# Shaping a minibinder for a cyclophilin-like protein

The target is a cyclophilin-like protein from Exiguobacterium.

Target sequence: MQIEIDDHVVVLELEPNKTTELLRKTAPFTIKMDDLHGNEKFHYFEQSFPVDPKLVRLIEAGDVMMYQNNCLVIFYETLKPTTRYTRIGKIKDVEQLLPRLGHGSVEVRFF

Starting binder sequence: DNLSEFLRILGENPRLTRRQKIIIGILYIIKEILEEKLAEAKAEGASRSRIFRLQVGIRVVDYSISQVVNQ

Structure prediction before any mutation:
């Protein structure tokens, strides 16, 4: 699966699971992702996904997770989370996106 | 549930000060209240703006918990 922000396209390597199966079937789509404290972009879908929330000991820039059952999260900093996530995948070459991810809301196209 | 997650964090982080433990406990109480309000808002057919603000509030609480734990 690919992600586009502005004119930058990178690959999202999907974790094979029921969540990503539905997410891929939903593509292509464009979502507005809002910022949370300069660590992550997030989007609440109108639909729910099948999820399997697990403890994640370390999140790195480029990690993509599902929070609860309808919130897609792109992380762009390293952190030790205290909540559970379903892993969606990892963005390859995330450094290409970093200048765009540190500012307010962004439009993100998934295809 | 939030109680079991709170207890897990306490057990995994023995270096937390008494003040940090109290703050984290309060944050989990706030999270529980917001989750209850979100469920009520959804059941009542509240506006998307109201639902979104509650969702963001819950994300802010989770972030705050992680900041206290990792400080």
């Amino acid at each position: 699966m690919q992600i586009e922000i502005d004119d930058h396209v990178v690959v999202l390597e999907l974790e094979p699971n029921k969540t990503t199966e539905l997410l891929r079937k939903t593509a292509p789509f464009t979502i507005k992702m809002d910022d949370l404290h300069g660590n992550e972009k997030f989007h609440y879908f109108e639909q729910s996904f099948p999820v399997d929330p697990k403890l994640v000991r370390l999140i790195e820039a480029g990690d993509v997770m599902m929070y609860q059952n309808n919130c897609l999260v792109i992380f762009y900093e390293t952190l030790k989370p205290t909540t559970r996530y379903t892993r969606i995948g990892k963005i390859k070459d995330v450094e290409q996106l970093l200048p765009r991810l540190g500012h307010g809301s962004v439009e993100v196209r998934f295809f | 549930d939030n109680l079991s997650e709170f207890l897990r964090i306490l057990g995994e982080n023995p270096r937390l000060t008494r003040r940090q433990k109290i703050i984290i406990g309060i944050l989990y109480i706030i999270k529980e209240i917001l989750e209850e309000k979100l469920a009520e808002a959804k059941a009542e057919g509240a506006s998307r703006s109201r639902i979104f603000r509650l969702q963001v509030g819950i994300r802010v609480v989770d972030y705050s918990i992680s900041q206290v734990v990792n400080q």

All structures and binding effects here are computed predictions, not experimental measurements.

## Trial 1: Asp62→Gly

Is binding preserved in the Asp62→Gly variant?

Result: No, predicted binding is reduced, so the starting design remains the reference, meaning the best design so far.

Asp62, on the binder's third helix, lies against the target's Tyr67 and hydrogen-bonds to it. Glycine loses both interactions and only grazes the target's Thr82. It also tends to destabilize helices, which may add to the cost.

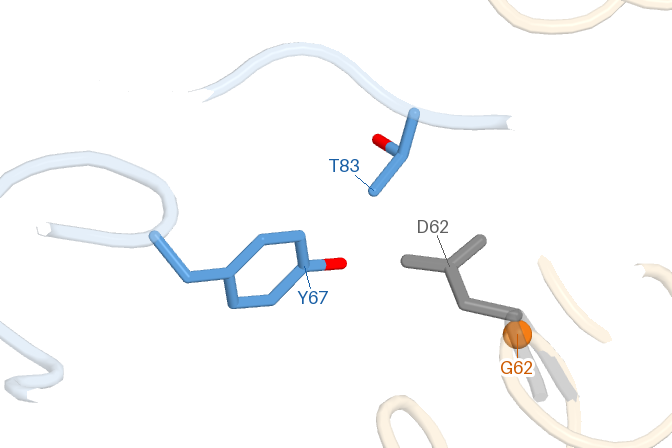
Asp62→Gly, with the old side chain in gray, the new residue in orange and the target's Tyr67 and Thr83 in blue. These views use one predicted model apiece and draw its polar contacts as dashes; the description keeps to bonds found in a majority of the models.

## Trial 2: Arg59→Phe

Would Arg59→Phe be a step backward?

Result: No, the prediction is more like standing still, and the change is not kept.

Arg59, on helix 3, rests against the target's Leu36, Tyr44 and Tyr67, with a salt bridge to Glu40 and a hydrogen bond to Tyr85. Phenylalanine gives up the polar bonds but nestles among the target's Leu36, Phe42, Tyr67 and Val73. Hydrophobic contact plausibly makes up the difference.

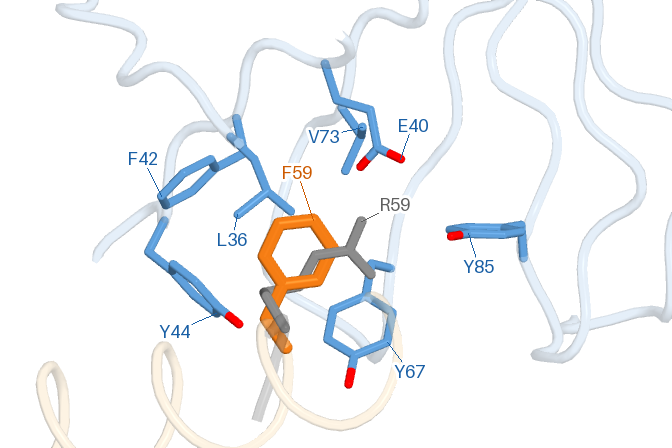
Arg59→Phe among target residues including Leu36, Glu40, Phe42 and Tyr67.

## Trial 3: Val56→Ser

Does Val56→Ser damage the interface?

Result: Yes, binding is expected to suffer, so valine stays.

Val56, on helix 3, presses against the target's Phe42. The smaller, polar serine loses that contact and merely brushes the target's Tyr44, suggesting that this aromatic patch prefers a nonpolar partner.

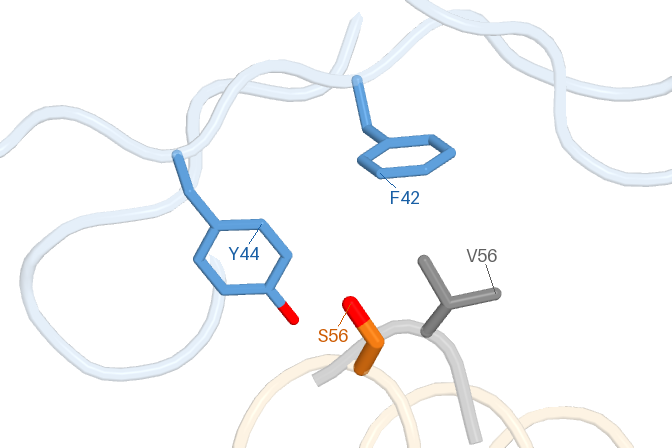
Val56→Ser beside the target's Phe42 and Tyr44.

## Trial 4: Arg8→Ile

Is Arg8→Ile harmful or helpful?

Result: Harmful, according to the prediction, and the change is dropped.

Arg8, on helix 1, leans on the target's Leu55 and hydrogen-bonds to its Thr82 backbone, despite sitting near the target's similarly charged Arg84. Isoleucine removes that possible repulsion, but loses the hydrogen bond and hardly reaches Leu55. The losses appear to outweigh any relief.

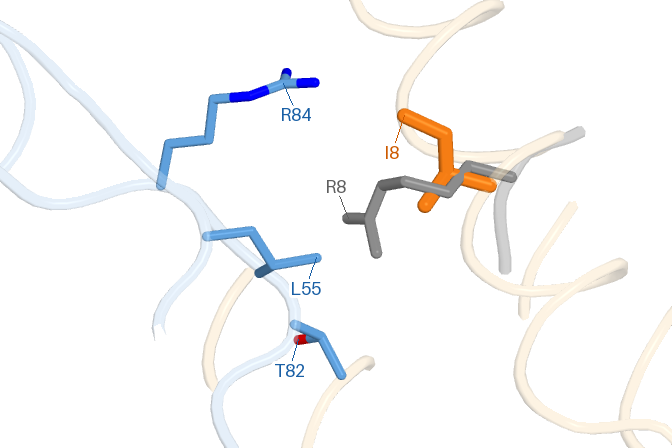
Arg8→Ile near the target's Leu55, Thr82 and Arg84.

## Trial 5: Arg8→Lys

How does Arg8→Lys affect the thermodynamic favorability of binding?

Result: It is predicted to go down sharply, so arginine stays.

Lysine keeps a positive charge near the target's Arg84 while losing the contacts with its Leu55 and Thr82. Charge alone is evidently not enough. Arginine's longer reach and flat, hydrogen-bonding tip may be what matter.

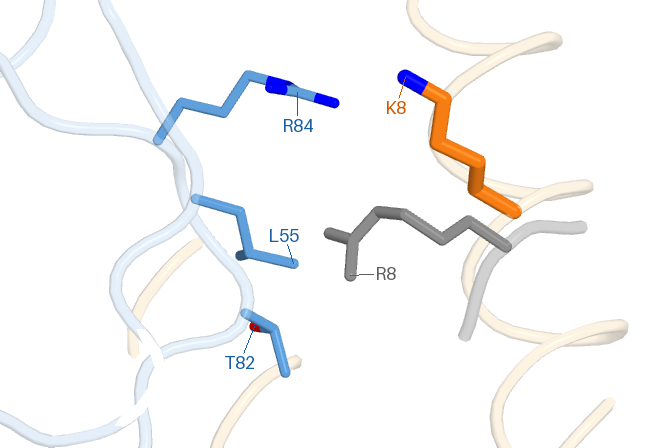
Arg8→Lys with the target's Leu55, Thr82 and Arg84.

## Trial 6: Lys42→Arg + Arg59→Asn

Does Lys42→Arg + Arg59→Asn bring stronger binding than the reference?

Result: No, predicted binding weakens greatly, and neither change is kept.

In the reference, Lys42 on helix 2 only skims the target's Asn70, whereas the binder's Arg59 is deeply engaged. Short, neutral asparagine cannot reproduce the salt bridge to the target's Glu40, making it the likelier culprit. However, the variant cannot be placed reliably on the target, and neither change is tested alone.

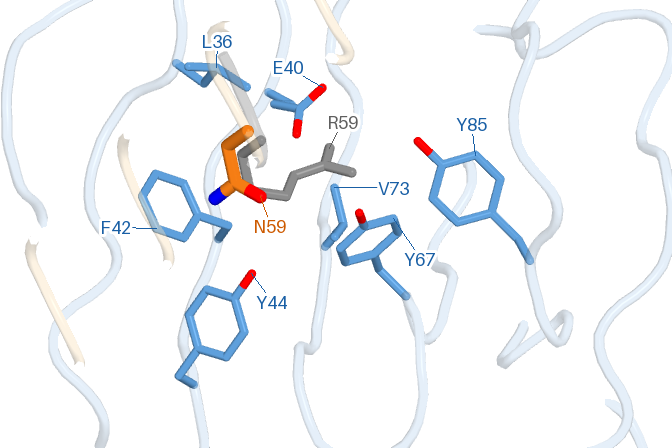
Arg59→Asn, laid onto the earlier design's pose, among target residues including Glu40, Tyr44, Tyr67 and Tyr85.

## Trial 7: Arg18→Lys + Val69→Phe

Is binding preserved with Arg18→Lys + Val69→Phe?

Result: Preserved and improved, in the prediction. Both changes enter the new reference.

Position 18, on helix 2, has no consistent target contact with either side chain. Near the end of helix 3, Val69 touches the target's Thr82, and the larger phenylalanine extends to its Lys80 as well. An aromatic ring suits the nonpolar stem of a lysine and could explain the gain, though the paired changes cannot be credited separately.

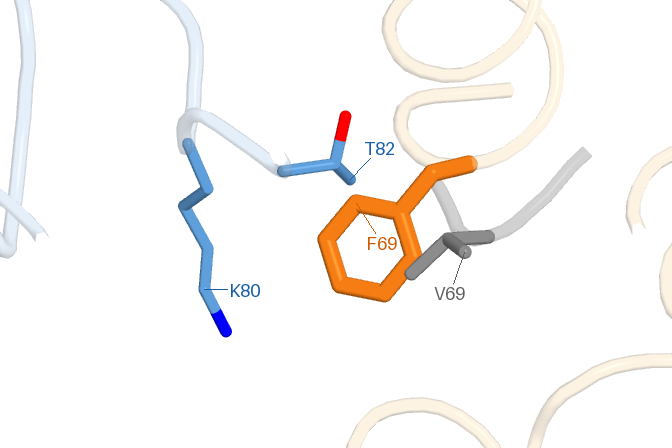
Val69→Phe beside the target's Lys80 and Thr82.

## Trial 8: Asp62→Gln

Would Asp62→Gln set this binder back?

Result: No, predicted binding stays about level, and the reference keeps aspartate.

Glutamine loses the hydrogen bond to the target's Tyr67 but still lies against that residue, while touching the target's Thr83 and hydrogen-bonding to Thr82. Together with the glycine variant, this suggests that the bonding partner can vary if a side chain fills the space.

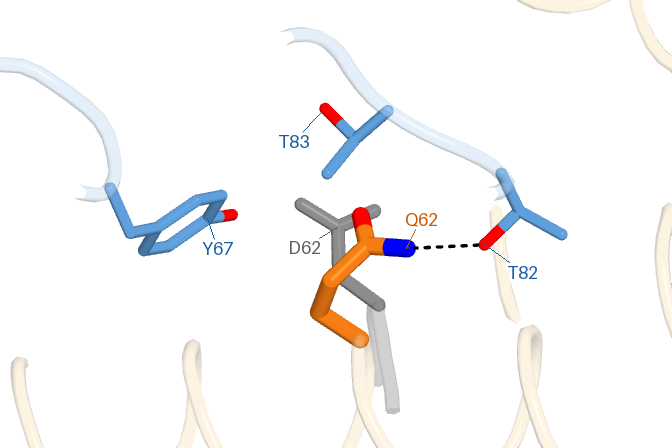
Asp62→Gln with the target's Tyr67, Thr82 and Thr83.

## Trial 9: Arg8→Leu

Does the interface suffer with Arg8→Leu?

Result: Yes, modelled binding weakens, and the change is discarded.

In this reference, the binder's Arg8 touches the target's Leu55 and sits near its Arg84, without the earlier backbone hydrogen bond. Leucine keeps the Leu55 contact and removes the like charge, so the contacts do not explain the decline.

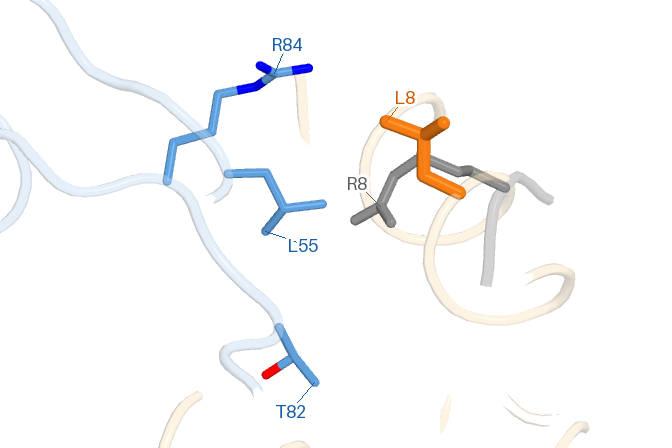
Arg8→Leu near the target's Leu55, Thr82 and Arg84.

## Trial 10: Arg48→Tyr

Does Arg48→Tyr help or harm?

Result: Neither, by the prediction, so the reference is unchanged.

Arg48, on helix 3, forms a salt bridge with the target's Glu46. Tyrosine rests against the same glutamate instead, apparently a fair exchange for the charge pairing.

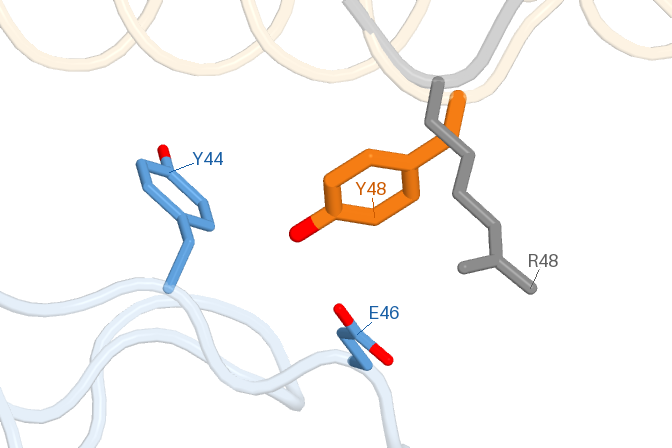
Arg48→Tyr beside the target's Tyr44 and Glu46.

## Trial 11: Tyr63→Phe

What does Tyr63→Phe do to the favorability of binding?

Result: Computed favorability falls steeply, and tyrosine stays.

Tyr63, on helix 3, fits against the target's Leu36, His37, Asn39 and Glu40 and hydrogen-bonds to Asn39. Phenylalanine lacks only the hydroxyl and retains most of that fit, but loses the hydrogen bond and the Glu40 contact. The bond from the binder's Gln67 to the target's Glu77 also disappears. The hydroxyl probably helps anchor this stretch of helix.

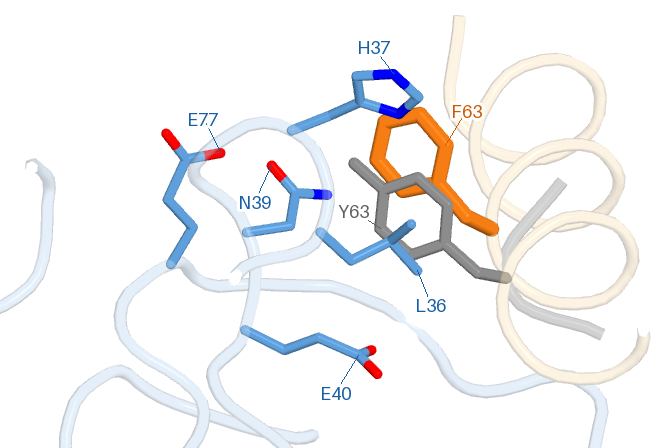
Tyr63→Phe among the target's Leu36, His37, Asn39, Glu40 and Glu77.

## Trial 12: Glu5→Leu

Does Glu5→Leu give stronger binding than the reference?

Result: No, predicted binding roughly matches it, and the change is left out.

Glu5, on helix 1, forms a salt bridge with the target's Arg84. Leucine instead settles against the target's Leu55 and Arg84, while the binder's Tyr28 and Lys31 gain hydrogen bonds to the target's Thr82 backbone and Thr83, respectively. These gains may offset the lost bridge.

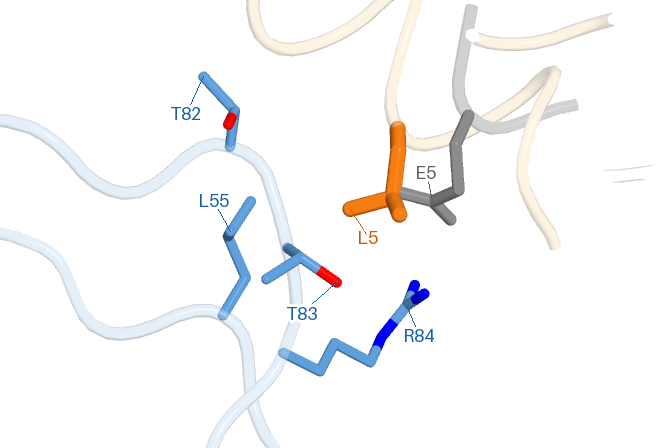
Glu5→Leu near the target's Leu55, Thr82, Thr83 and Arg84.

## Trial 13: Phe52→Arg

Does the Phe52→Arg variant preserve binding?

Result: Yes, and it is predicted to improve it. This variant becomes the reference.

Phe52, on helix 3, lies against the target's Tyr44. Arginine keeps that contact and adds a hydrogen bond to the Tyr44 backbone and a salt bridge to the target's Glu46. Its long stem and charged tip seem well matched to a site where aromatic and acidic residues meet.

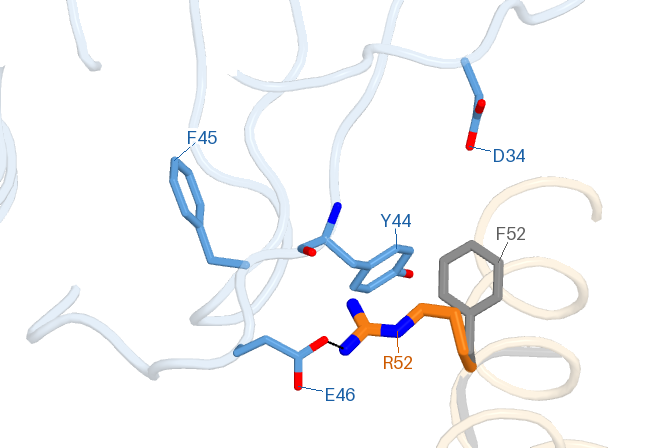
Phe52→Arg with the target's Asp34, Tyr44, Phe45 and Glu46.

## Trial 14: Asn70→Glu

Would Asn70→Glu be a step backward?

Result: Yes, predicted binding worsens greatly, so asparagine stays.

Asn70, at the end of helix 3, touches the target's Leu79 and Lys80 and hydrogen-bonds to the Lys80 backbone. Glutamate holds no lasting contact with the target. One likely reason is that asparagine's amide can donate a hydrogen bond, which a charged carboxylate cannot.

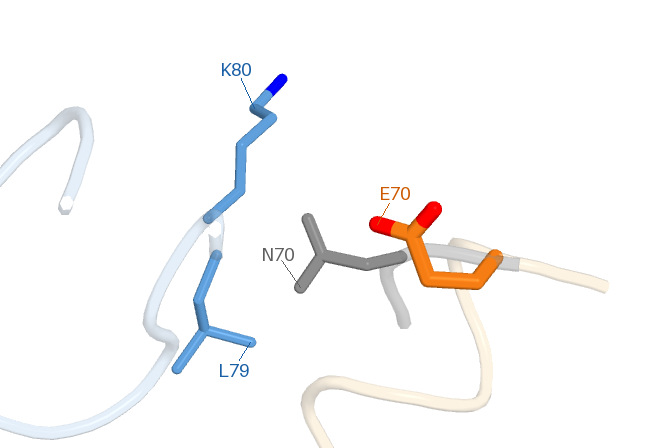
Asn70→Glu beside the target's Leu79 and Lys80.

## Trial 15: Gly11→Lys

Is the interface damaged by Gly11→Lys?

Result: Yes, binding is expected to suffer badly, and glycine stays.

Neither residue at this helix 1 position consistently touches the target. Elsewhere, the binder's Tyr63 loses contact with the target's Glu40, and the binder's Gln67 loses its bond to the target's Glu77. A shift in the binder's shape is possible, but the contacts do not establish a cause.

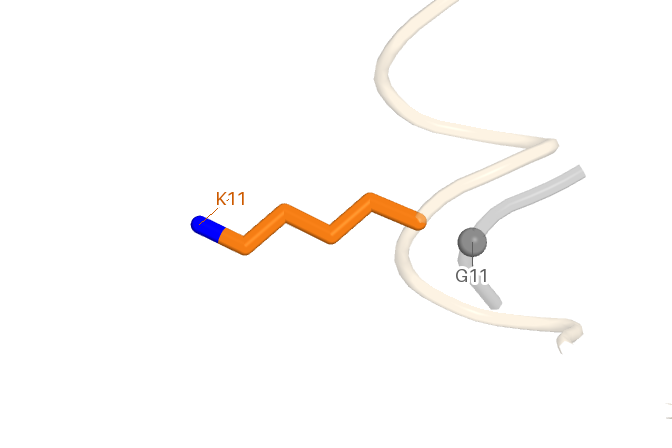
Gly11→Lys, with no target residue close enough to be drawn.

## Trial 16: Arg8→Glu + Phe69→Met

Is Arg8→Glu + Phe69→Met harmful or helpful?

Result: Very harmful, the prediction indicates, and neither change is kept.

The binder's Glu8 still touches the target's Leu55 and gains a salt bridge to Arg84, but loses the Thr82 backbone bond that arginine makes in this reference. The binder's Met69 retains contact with the target's Lys80 but not Thr82. Farther away, the binder's Arg52 lets go of the target's Tyr44 and Glu46, hinting at a shifted pose. Either change, or both, could be responsible.

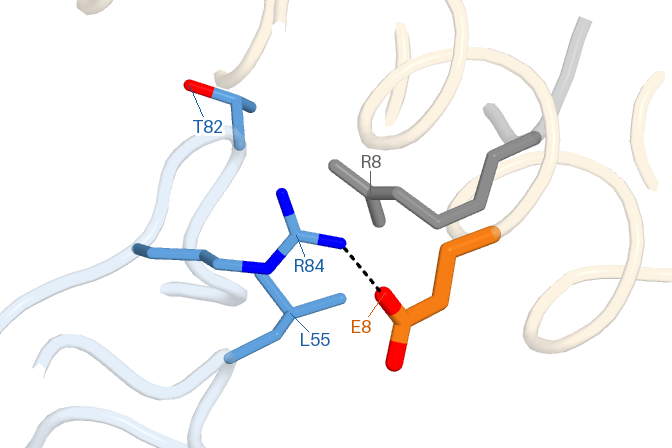
Arg8→Glu near the target's Leu55, Thr82 and Arg84.

## The final design

The best design comes from trial 13 and carries Arg18→Lys + Phe52→Arg + Val69→Phe. Its predicted binding is far better than the starting design's, and its interface is modelled with confidence.

Final binder sequence: DNLSEFLRILGENPRLTKRQKIIIGILYIIKEILEEKLAEAKAEGASRSRIRRLQVGIRVVDYSISQVFNQ

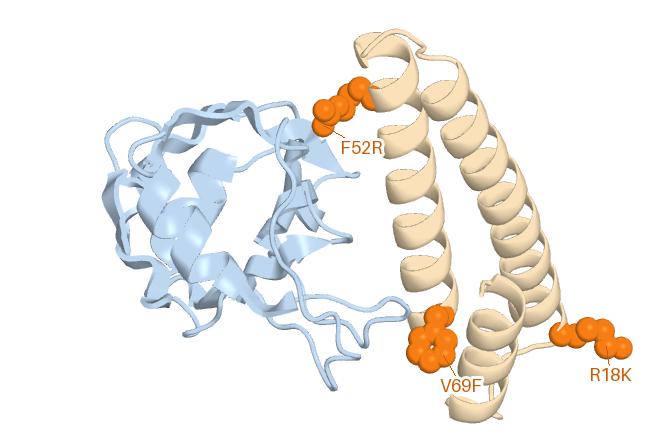
The final complex, with the target in pale blue, the binder in pale orange and the side chains that differ from the start as orange spheres.

## What this target wants from a binder

The predictions favor an interface carried mainly by helix 3. Facing the target's Phe42, Tyr44 and Glu46, they favor a nonpolar side chain at binder position 56 and arginine at 52. Position 59 appears to need bulk, with arginine and phenylalanine about equal. Position 62 accepts aspartate or glutamine, while 63 calls for tyrosine, whose hydroxyl reaches the target's Asn39.

Along the target loop from Leu79 to Arg84, the favored binder has a hydrogen-bonding asparagine at 70 and phenylalanine at 69, although the latter is never tested alone. Helix 1 contributes Arg8, which outperforms every replacement tried despite the nearby positive charge. The salt bridges from binder positions 5 and 48 are more negotiable, with leucine and tyrosine, respectively, doing about as well.

The predictions argue against shrinking the binder's Val56 to serine or Asp62 to glycine, removing the Tyr63 hydroxyl, putting glutamate at 70 or replacing Arg8, even with lysine. They also favor glycine over lysine at position 11, even though that position makes no consistent contact with the target.